The target is the bacterial nucleoid-associated protein wcw_1424: MGKGFQKKKKQARQMQEQFAQLQEQMQNVEAEGQAGNGLVTIKLNGDFEIKSLRIKPDCVDPDDVEGLETLIKAAHKDAMENVRKTMPSMGGGMPDLGSLGFGF

The starting antibody Fv, numbered sequentially along its heavy (H:) and light (L:) chains, is: VH: QVQLVQSGAEVKKPGSSVKVSCKASGYTFSSRRMHWVRQAPGQGLEWIGYIYIGSGDTEYNQKFKDKATITADESTNTAYMELSSLRSEDTAVYYCARLKIDFSYWGQGTLVTVSS VL: DIQMTQSPSTLSASVGDRVTITCSASSSVSAVHWYQQKPGKAPKLLIYTTDLLQSGVPARFSGSGSGTEFTLTISSLQPDDFATYYCHQYKNGLSTFGQGTKVEVK

Structure prediction before any mutation:
């Protein structure tokens, strides 16, 4: 195997390590979103998993289940936006791997 | 799609009564509240009360507790409000409304005029 | 019983003005809704749960507040915005409207 093949193998390993670090960073990111002045609050992590959901009783009405659904969707949208703002190197969209490779 | 269609304008003498109807379509009428709201000429909105369809449970603004009686007929998807012992200050447009946390649906209003 | 008091009762403004309407509750409320009404028409919901715009409502409308004090703001008044505005408290079917604020041409 030539020196070019070993260099490419090392570069591939380095990219795998950088990707693993990014995934760990995304799991550690958390942000909250809310709707209706705090009637519904959702916390998401960098993988957009729901870490908590809080609903104030004042918006829980059996007569108006659709209204609660609207508030939950609005809080989730707000939480999604806030997670994106707090992500390392991701604050305007998904950059090329280059921005992940230099961020230190 | 959602429609609330109210009965026509009424002219009444003091001391009489009137019954306004509100027919709902385009949504499930049962197990929902129907509200009544009035607006006197040049005045603001005043909530009168509601009926919870199916159970028949009602709640009233204390101001209207002895003035208004709210009922419903589930088989015709129609809510009613009866006003008793009418006085000139009861002259107003009366709305039925479906009030929701994220939307509202209103009837066209029914003018009730009380004059001698 | 919660009372909702709006200020001012009448507001004279010109197209392009920033308009602010205040709603005070007699005790703390979780949220306030804002309605627009034009003569001869039923009220129309603009803002629900304090700060969420109803579909089709222009972005020049905004709401804020908490506790007992709430505001409706029109950042640059347009000809279509001359109307009467009501704040509204709604909890478990129980409903209270403010007395209204008429926004009229200066």
């Amino acid at each position: 195997m030539g020196k070019g093949f070993q260099k490419k193998k090392k570069q591939a390993r380095q990219m795998q390590e950088q990707f693993a670090q990014l995934q760990e960073q995304m799991q550690n990111v958390e942000a909250e979103g809310q709707a209706g002045n705090g009637l519904v609050t959702i916390k998401l992590n960098g993988d957009f998993e729901i870490k908590s959901l809080r609903i104030k009783p004042d918006c829980v009405d059996p007569d108006d289940v659709e209204g609660l659904e609207t508030l939950i969707k609005a809080a989730h949208k707000d939480a999604m936006e806030n997670v994106r703002k707090t992500m390392p190197s991701m604050g305007g969209g998904m950059p090329d791997l280059g921005s992940l490779g230099f961020g230190f | 799609q959602v429609q609330l269609v109210q009965s026509g304008a009424e002219v009444k003498k003091p001391g009489s009564s009137v019954k306004v109807s509100c027919k709902a379509s385009g949504y499930t009428f049962s197990s929902r509240r129907m509200h009544w709201v009035r607006q006197a000429p040049g005045q603001g909105l005043e909530w009168i009360g509601y009926i919870y369809i199916g159970s028949g449970d009602t709640e009233y603004n204390q101001k209207f507790k002895d003035k208004a009686t709210i009922t419903a007929d589930e088989s015709t998807n129609t809510a009613y409000m009866e006003l008793s012992s009418l006085r000139s200050e009861d002259t107003a447009v009366y709305y039925c409304a479906r009030l929701k946390i994220d939307f509202s649906y209103w009837g066209q209003g029914t003018l009730v005029t009380v004059s001698s | 019983d919660i009372q909702m008091t709006q200020s001012p009762s009448t507001l004279s403004a010109s197209v392009g003005d920033r308009v602010t309407i205040t709603c005070s509750a007699s005790s703390s409320v979780s949220a306030v809704h804002w309605y627009q009404q034009k003569p001869g028409k039923a009220p129309k919901l603009l803002i629900y749960t304090t700060d969420l715009l109803q579909s089709g409502v222009p972005a020049r409308f905004s709401g804020s507040g908490s506790g007992t004090e709430f505001t409706l703001t029109i950042s640059s008044l347009q000809p279509d915005d001359f109307a009467t505005y009501y704040c509204h408290q709604y909890k478990n079917g129980l409903s209270t409207f403010g007395q209204g604020t008429k926004v009229e041409v200066k």

All structures and changes in binding described here are predicted, not measured.

The first mutant is H:Tyr52His, in CDR-H2, where the tyrosine rests against target Asp63. The substitution raises predicted affinity over the starting design. Histidine hydrogen-bonds to Asp63, which may suit a carboxylate better than ring packing does. Although H:Arg98 loses a hydrogen bond to the Asp63 backbone and L:Thr49 leaves target Gly36, this mutant becomes the parent, on which further substitutions are made.

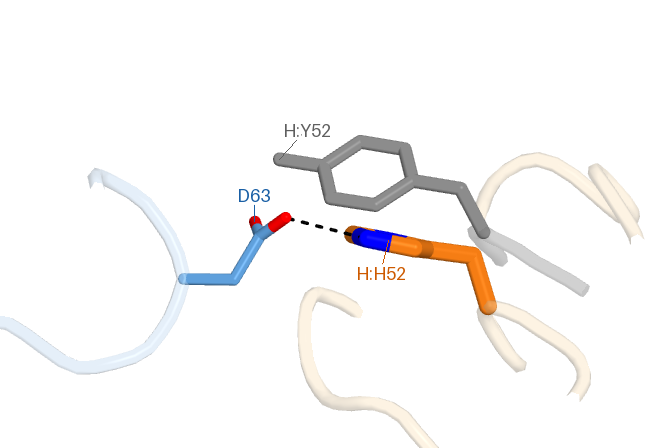
H:Tyr52His beside Asp63, with the old side chain gray, the new one orange and the target blue. The close-ups each come from a single predicted structure, whose polar contacts are dashed; only those that persist from model to model count as bonds in the text.

Next come H:Arg32Phe, H:Arg33His, H:Asp102Leu and L:Gly93Arg together. H:Arg32 grazes target Asp63, H:Arg33 forms salt bridges with Asp61 and Asp63, H:Asp102 hydrogen-bonds to Thr70 near Asp64, and L:Gly93 has no steady contact. Predicted affinity stands far below the parent's, and no reliable complex emerges. Losing the salt bridges may outweigh any relief of repulsion from Asp64, but the four effects cannot be separated.

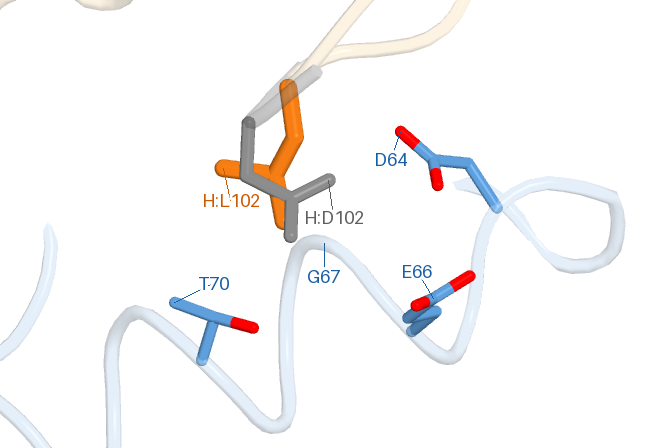
H:Asp102Leu with target Asp64, Glu66, Gly67 and Thr70.

L:Leu52Tyr replaces a CDR-L2 leucine lying against target Ala35. Computed affinity goes down sharply, and the antibody can no longer be placed with confidence. The larger, rigid ring may fit poorly against this target strand.

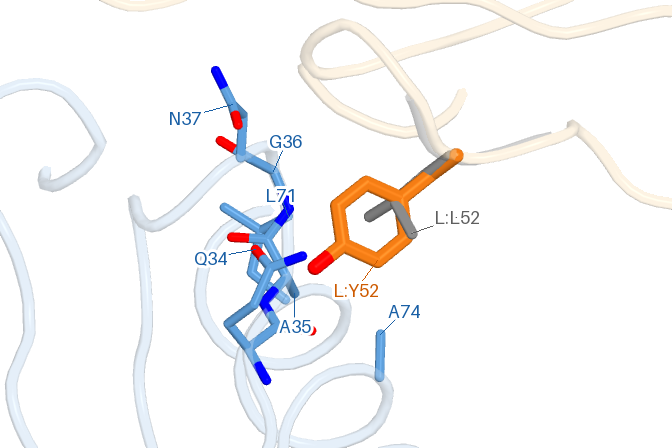
L:Leu52Tyr overlaid on the parent's pose, near target Ala35, Gly36, Leu71 and Ala74.

Another mutant combines H:Arg32His, H:Arg33His, L:Thr49Ser and L:Leu52Val. The arginines face the target's Asp61–Asp63 loop, while L:Thr49 meets Leu39 and Leu71 and L:Leu52 meets Ala35. With these in place, modelled binding falls steeply, leaving no dependable pose. Histidine is mostly neutral and both light-chain residues shrink, so charge pairing and packing could both suffer.

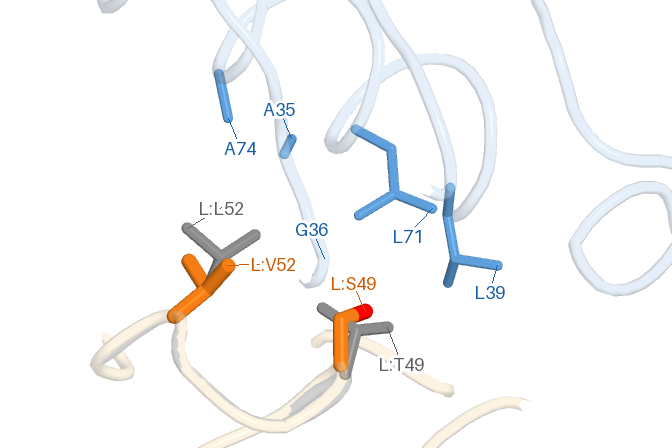
L:Thr49Ser and L:Leu52Val overlaid on the parent's pose, near target Ala35, Leu39 and Leu71.

L:Ala31Tyr enlarges a CDR-L1 residue that only just reaches target Leu39. This variant is predicted to bind more strongly. The ring now lies against Leu39, probably burying hydrophobic surface that a methyl group leaves exposed. It becomes the parent.

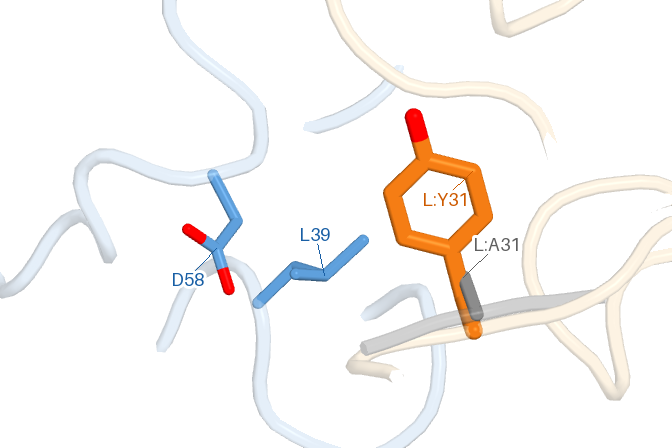
L:Ala31Tyr with target Leu39 and Asp58.

H:Ser30Phe, L:Ser30Gly, L:Tyr31Phe and L:Thr50Arg follow as a set. H:Ser30 skims target Asp63 and Glu66, L:Ser30 hydrogen-bonds to Asp58, L:Tyr31 covers Leu39, and L:Thr50 contacts Asn37. Once these are made, the binder is expected to grip far more loosely than the parent. No credible pose remains to explain why, though glycine necessarily gives up the hydroxyl available to Asp58.

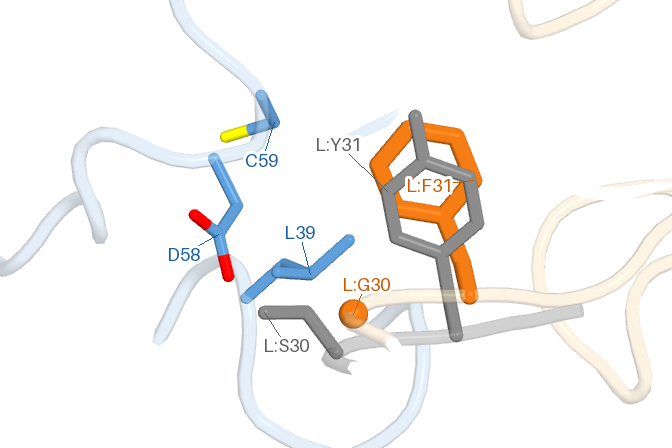
L:Ser30Gly and L:Tyr31Phe with target Leu39, Asp58 and Cys59.

H:Lys100Arg alters a CDR-H3 lysine salt-bridged to target Asp64. Relative to the parent, it keeps predicted affinity at baseline. Arginine pairs with both Asp64 and Glu66, but the extra bridge brings no clear gain, perhaps because desolvating the charges offsets it. The parent keeps lysine.

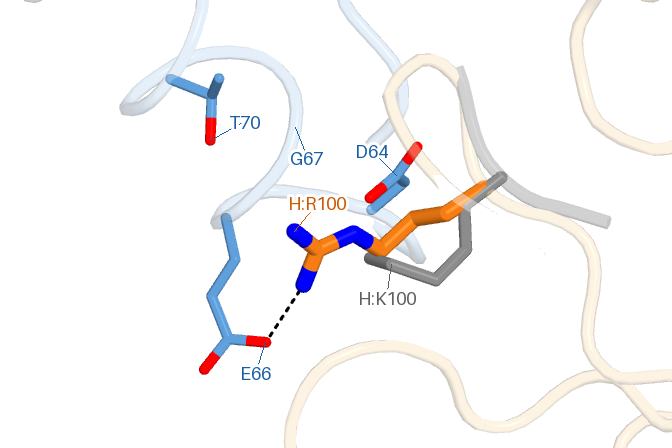
H:Lys100Arg with target Asp64, Glu66, Gly67 and Thr70.

H:Ser31Arg replaces a CDR-H1 serine that hydrogen-bonds to the backbone of target Asp63. Computed affinity stands level with the parent's. Arginine merely brushes Asp63, so either the bond is worth little or attraction to the acidic loop compensates. The substitution is not kept.

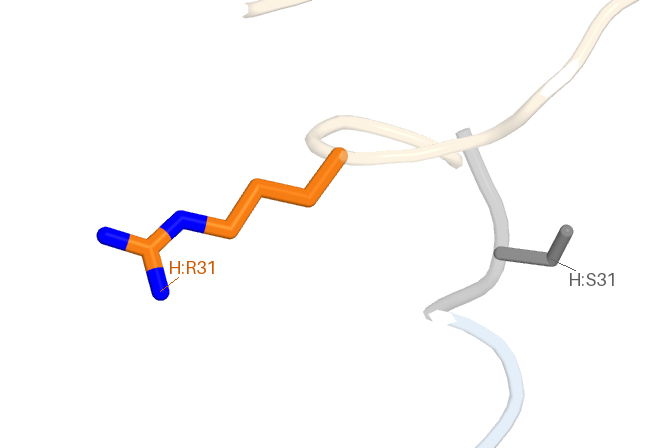
H:Ser31Arg, with the parent overlaid on the mutant's pose and no target residue close enough to draw.

H:Asp57Ser removes a CDR-H2 charge that has no lasting target contact. Predicted affinity holds steady. Serine finds no partner either, suggesting that this position is too remote from the target's acids to matter. The parent is unchanged.

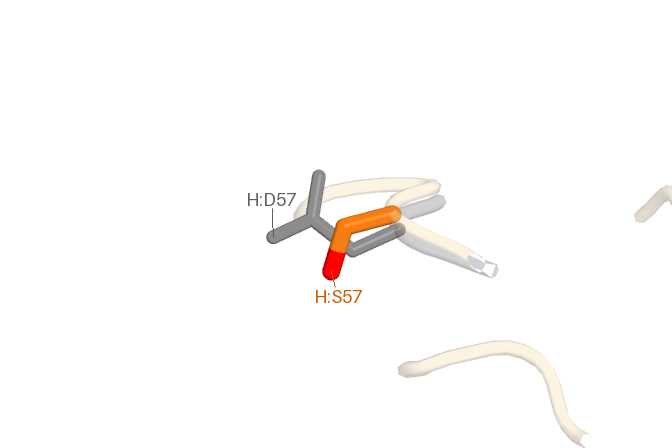
H:Asp57Ser, with no target residue close enough to draw.

The next mutant carries H:Ser31His, L:Ser30Tyr, L:Asp51Asn and L:Lys91Tyr. In the parent, H:Ser31 bonds to the target's Asp63 backbone and L:Asp51 skirts Gln34, Gly36 and Asn37, while Asp58 takes a hydrogen bond from L:Ser30 and a salt bridge from L:Lys91. With all four in place, predicted binding falls. Both tyrosines contact Asp58, and L:Tyr30 still hydrogen-bonds to it, but the salt bridge is gone. H:His31 also loses the backbone bond, and L:Asn51 only grazes Asn37. The missing charge pair is a plausible cause, though it is not isolated.

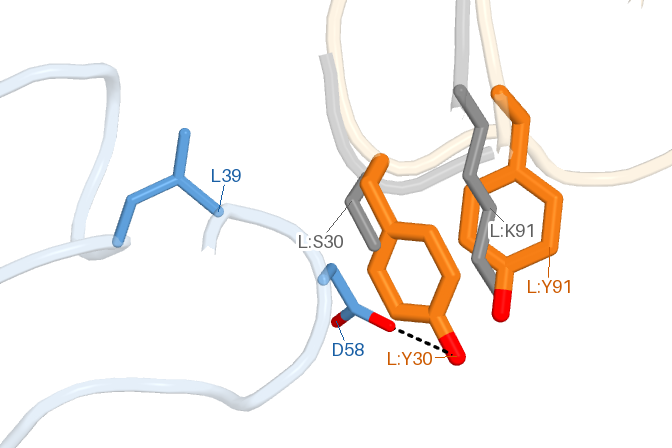
L:Ser30Tyr and L:Lys91Tyr with target Leu39 and Asp58.

L:Thr49Tyr changes the CDR-L2 threonine seated against target Leu39 and Leu71. This variant is predicted to bind far less strongly. Tyrosine retains both leucines and reaches Cys59, while L:Tyr31 gains a bond to the Asp58 backbone and L:Leu52 meets Ala74. However, H:Ile101 loses its packing against target Cys59 and Gly67. The ring probably displaces CDR-H3 from this patch, at a cost the added contacts cannot repay.

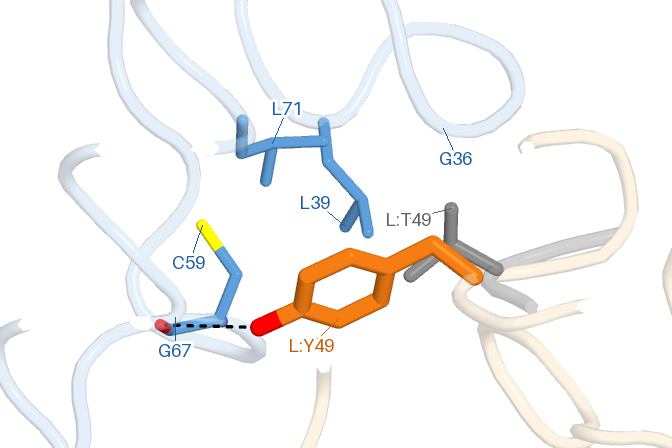
L:Thr49Tyr with target Leu39, Cys59, Gly67 and Leu71.

H:Arg33Tyr, H:Lys100Tyr, L:Thr50Tyr and L:Leu52Trp introduce four aromatics. The two basic residues pair with target Asp61, Asp63 and Asp64, L:Thr50 contacts Asn37, and L:Leu52 lightly touches Ala35, Gly36, Leu71 and Ala74. Once these are made, the expected grip is much looser than the parent's, with no trustworthy pose. Lost salt bridges and added bulk in CDR-L2 may both contribute.

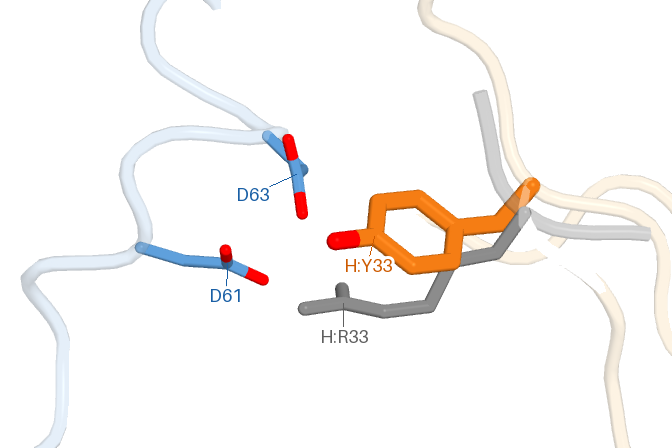
H:Arg33Tyr overlaid on the parent's pose, with target Asp61 and Asp63.

L:Tyr48Phe removes the hydroxyl from a framework ring resting on target Thr70. Against the parent, it leaves predicted affinity at baseline. Phenylalanine preserves that contact, so the hydroxyl appears dispensable. H:Arg33 packs less closely against target Asp63 but keeps its salt bridges. The parent retains tyrosine.

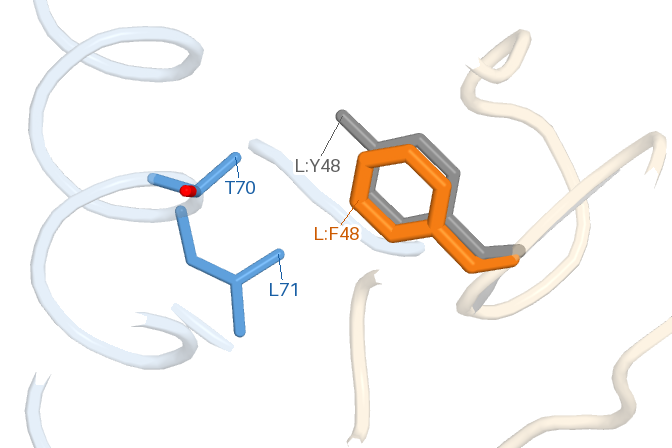
L:Tyr48Phe with target Thr70 and Leu71.

L:Ser30Asn lengthens the CDR-L1 side chain that hydrogen-bonds to target Asp58. Computed affinity stands below the parent's. Asparagine keeps the bond and L:Thr49 gains contact with target Gly36, but L:Lys91 loses its salt bridge to Asp58. The larger amide probably disturbs the arrangement that lets two binder residues share one carboxylate.

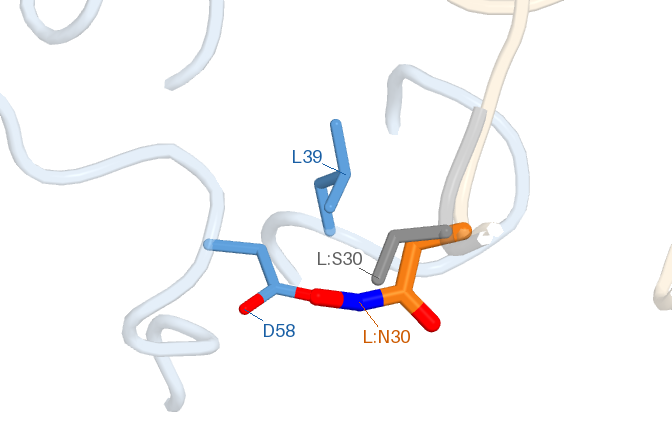
L:Ser30Asn with target Leu39 and Asp58.

H:Lys100Arg and L:Asp51Asn return alongside H:Phe103Arg and L:Asn92Arg. H:Lys100 pairs with target Asp64, L:Asp51 skirts Gln34, Gly36 and Asn37, H:Phe103 has no stable contact, and L:Asn92 in CDR-L3 grazes Val60 and Asp61. Under this combination, predicted affinity goes up, and the mutant becomes the parent. L:Arg92 hydrogen-bonds to the backbone of target Pro57 and Val60 and lies against Asp61, while H:Arg100 bridges Asp64 and Glu66. H:Arg103 has no steady partner, and L:Asn51 stays peripheral. Since H:Lys100Arg alone is neutral, the new backbone bonds or the greater positive charge facing an acidic site may explain the gain, but no single substitution can be credited.

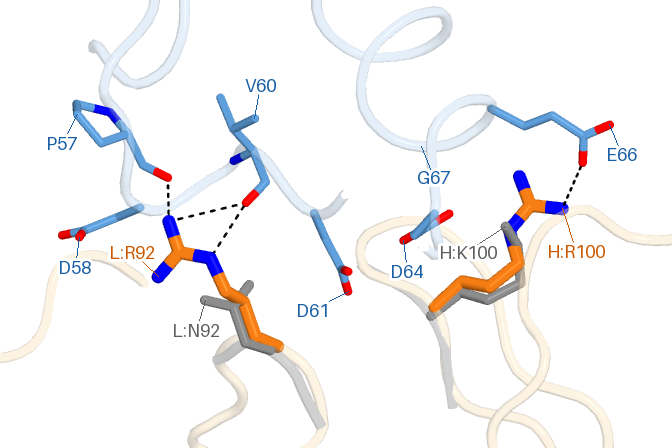
H:Lys100Arg and L:Asn92Arg with target Pro57, Val60, Asp61, Asp64 and Glu66.

H:Ser30Ile, H:Asp102Asn, L:Ser30Gly and L:Leu52Trp are then made together. H:Ser30 has no steady contact, H:Asp102 bonds to and packs against target Thr70 near Asp64, L:Ser30 bonds to Asp58, and L:Leu52 rests on Ala35. With these in place, modelled binding falls sharply. H:Asn102 removes the like-charge pairing and keeps the hydrogen bond, but loses the packing. L:Gly30 loses the Asp58 bond, L:Trp52 shifts to Ala74, and H:Ile30 remains unengaged. New packing elsewhere, on target Gly36, Asn37 and Glu66, apparently cannot compensate, and the individual costs are unresolved.

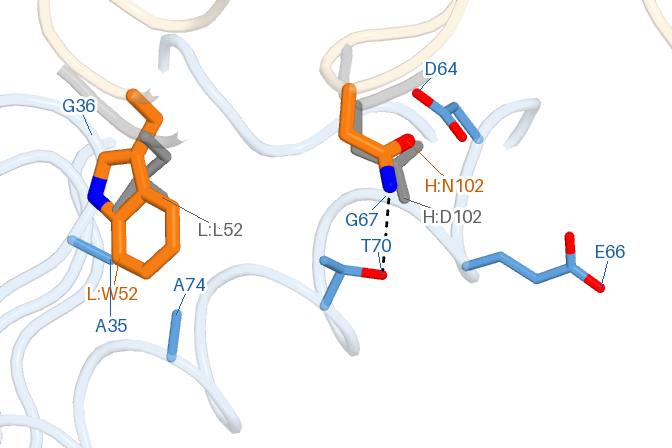
H:Asp102Asn and L:Leu52Trp with target Ala35, Asp64, Thr70 and Ala74.

The best design carries H:Tyr52His, H:Lys100Arg, H:Phe103Arg, L:Ala31Tyr, L:Asp51Asn and L:Asn92Arg. Its interface is confidently modelled, and its predicted binding is far stronger than the starting design's: VH: QVQLVQSGAEVKKPGSSVKVSCKASGYTFSSRRMHWVRQAPGQGLEWIGYIHIGSGDTEYNQKFKDKATITADESTNTAYMELSSLRSEDTAVYYCARLRIDRSYWGQGTLVTVSS VL: DIQMTQSPSTLSASVGDRVTITCSASSSVSYVHWYQQKPGKAPKLLIYTTNLLQSGVPARFSGSGSGTEFTLTISSLQPDDFATYYCHQYKRGLSTFGQGTKVEVK

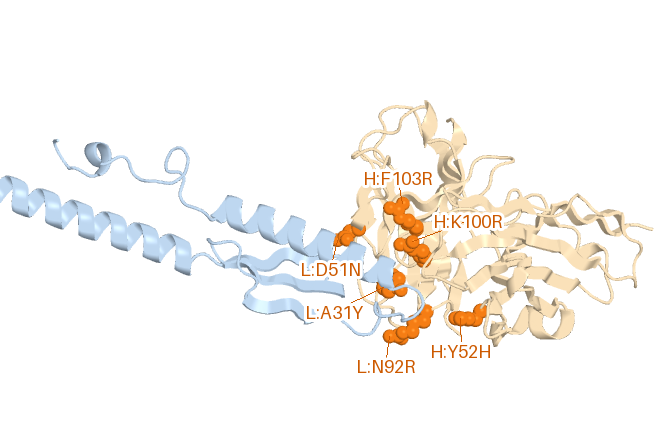
The final complex, with the target pale blue, the binder pale orange and the substituted side chains as orange spheres.

The predictions favor positive charges and hydrogen-bond donors along the target's acidic stretch: L:Lys91 at Asp58, H:Arg33 at Asp61 and Asp63, H:His52 at Asp63, and lysine or arginine at H:100 for Asp64. L:Arg92 adds backbone bonds, though it is untested alone, and a small serine at L:30 appears to leave the Asp58 salt bridge room to form.

On the target's nonpolar patch, they favor L:Tyr31 over Leu39 and a compact L:Thr49 that lets H:Ile101 reach Cys59, Gly67 and Leu71. Target Thr70 accepts tyrosine or phenylalanine at L:48, and its other partner, H:Asp102, is replaced only in combinations that fare much worse. The predictions argue against large rings at L:49 or L:52, against stripping away the basic residues, and against new contacts that come at the expense of a neighbor's.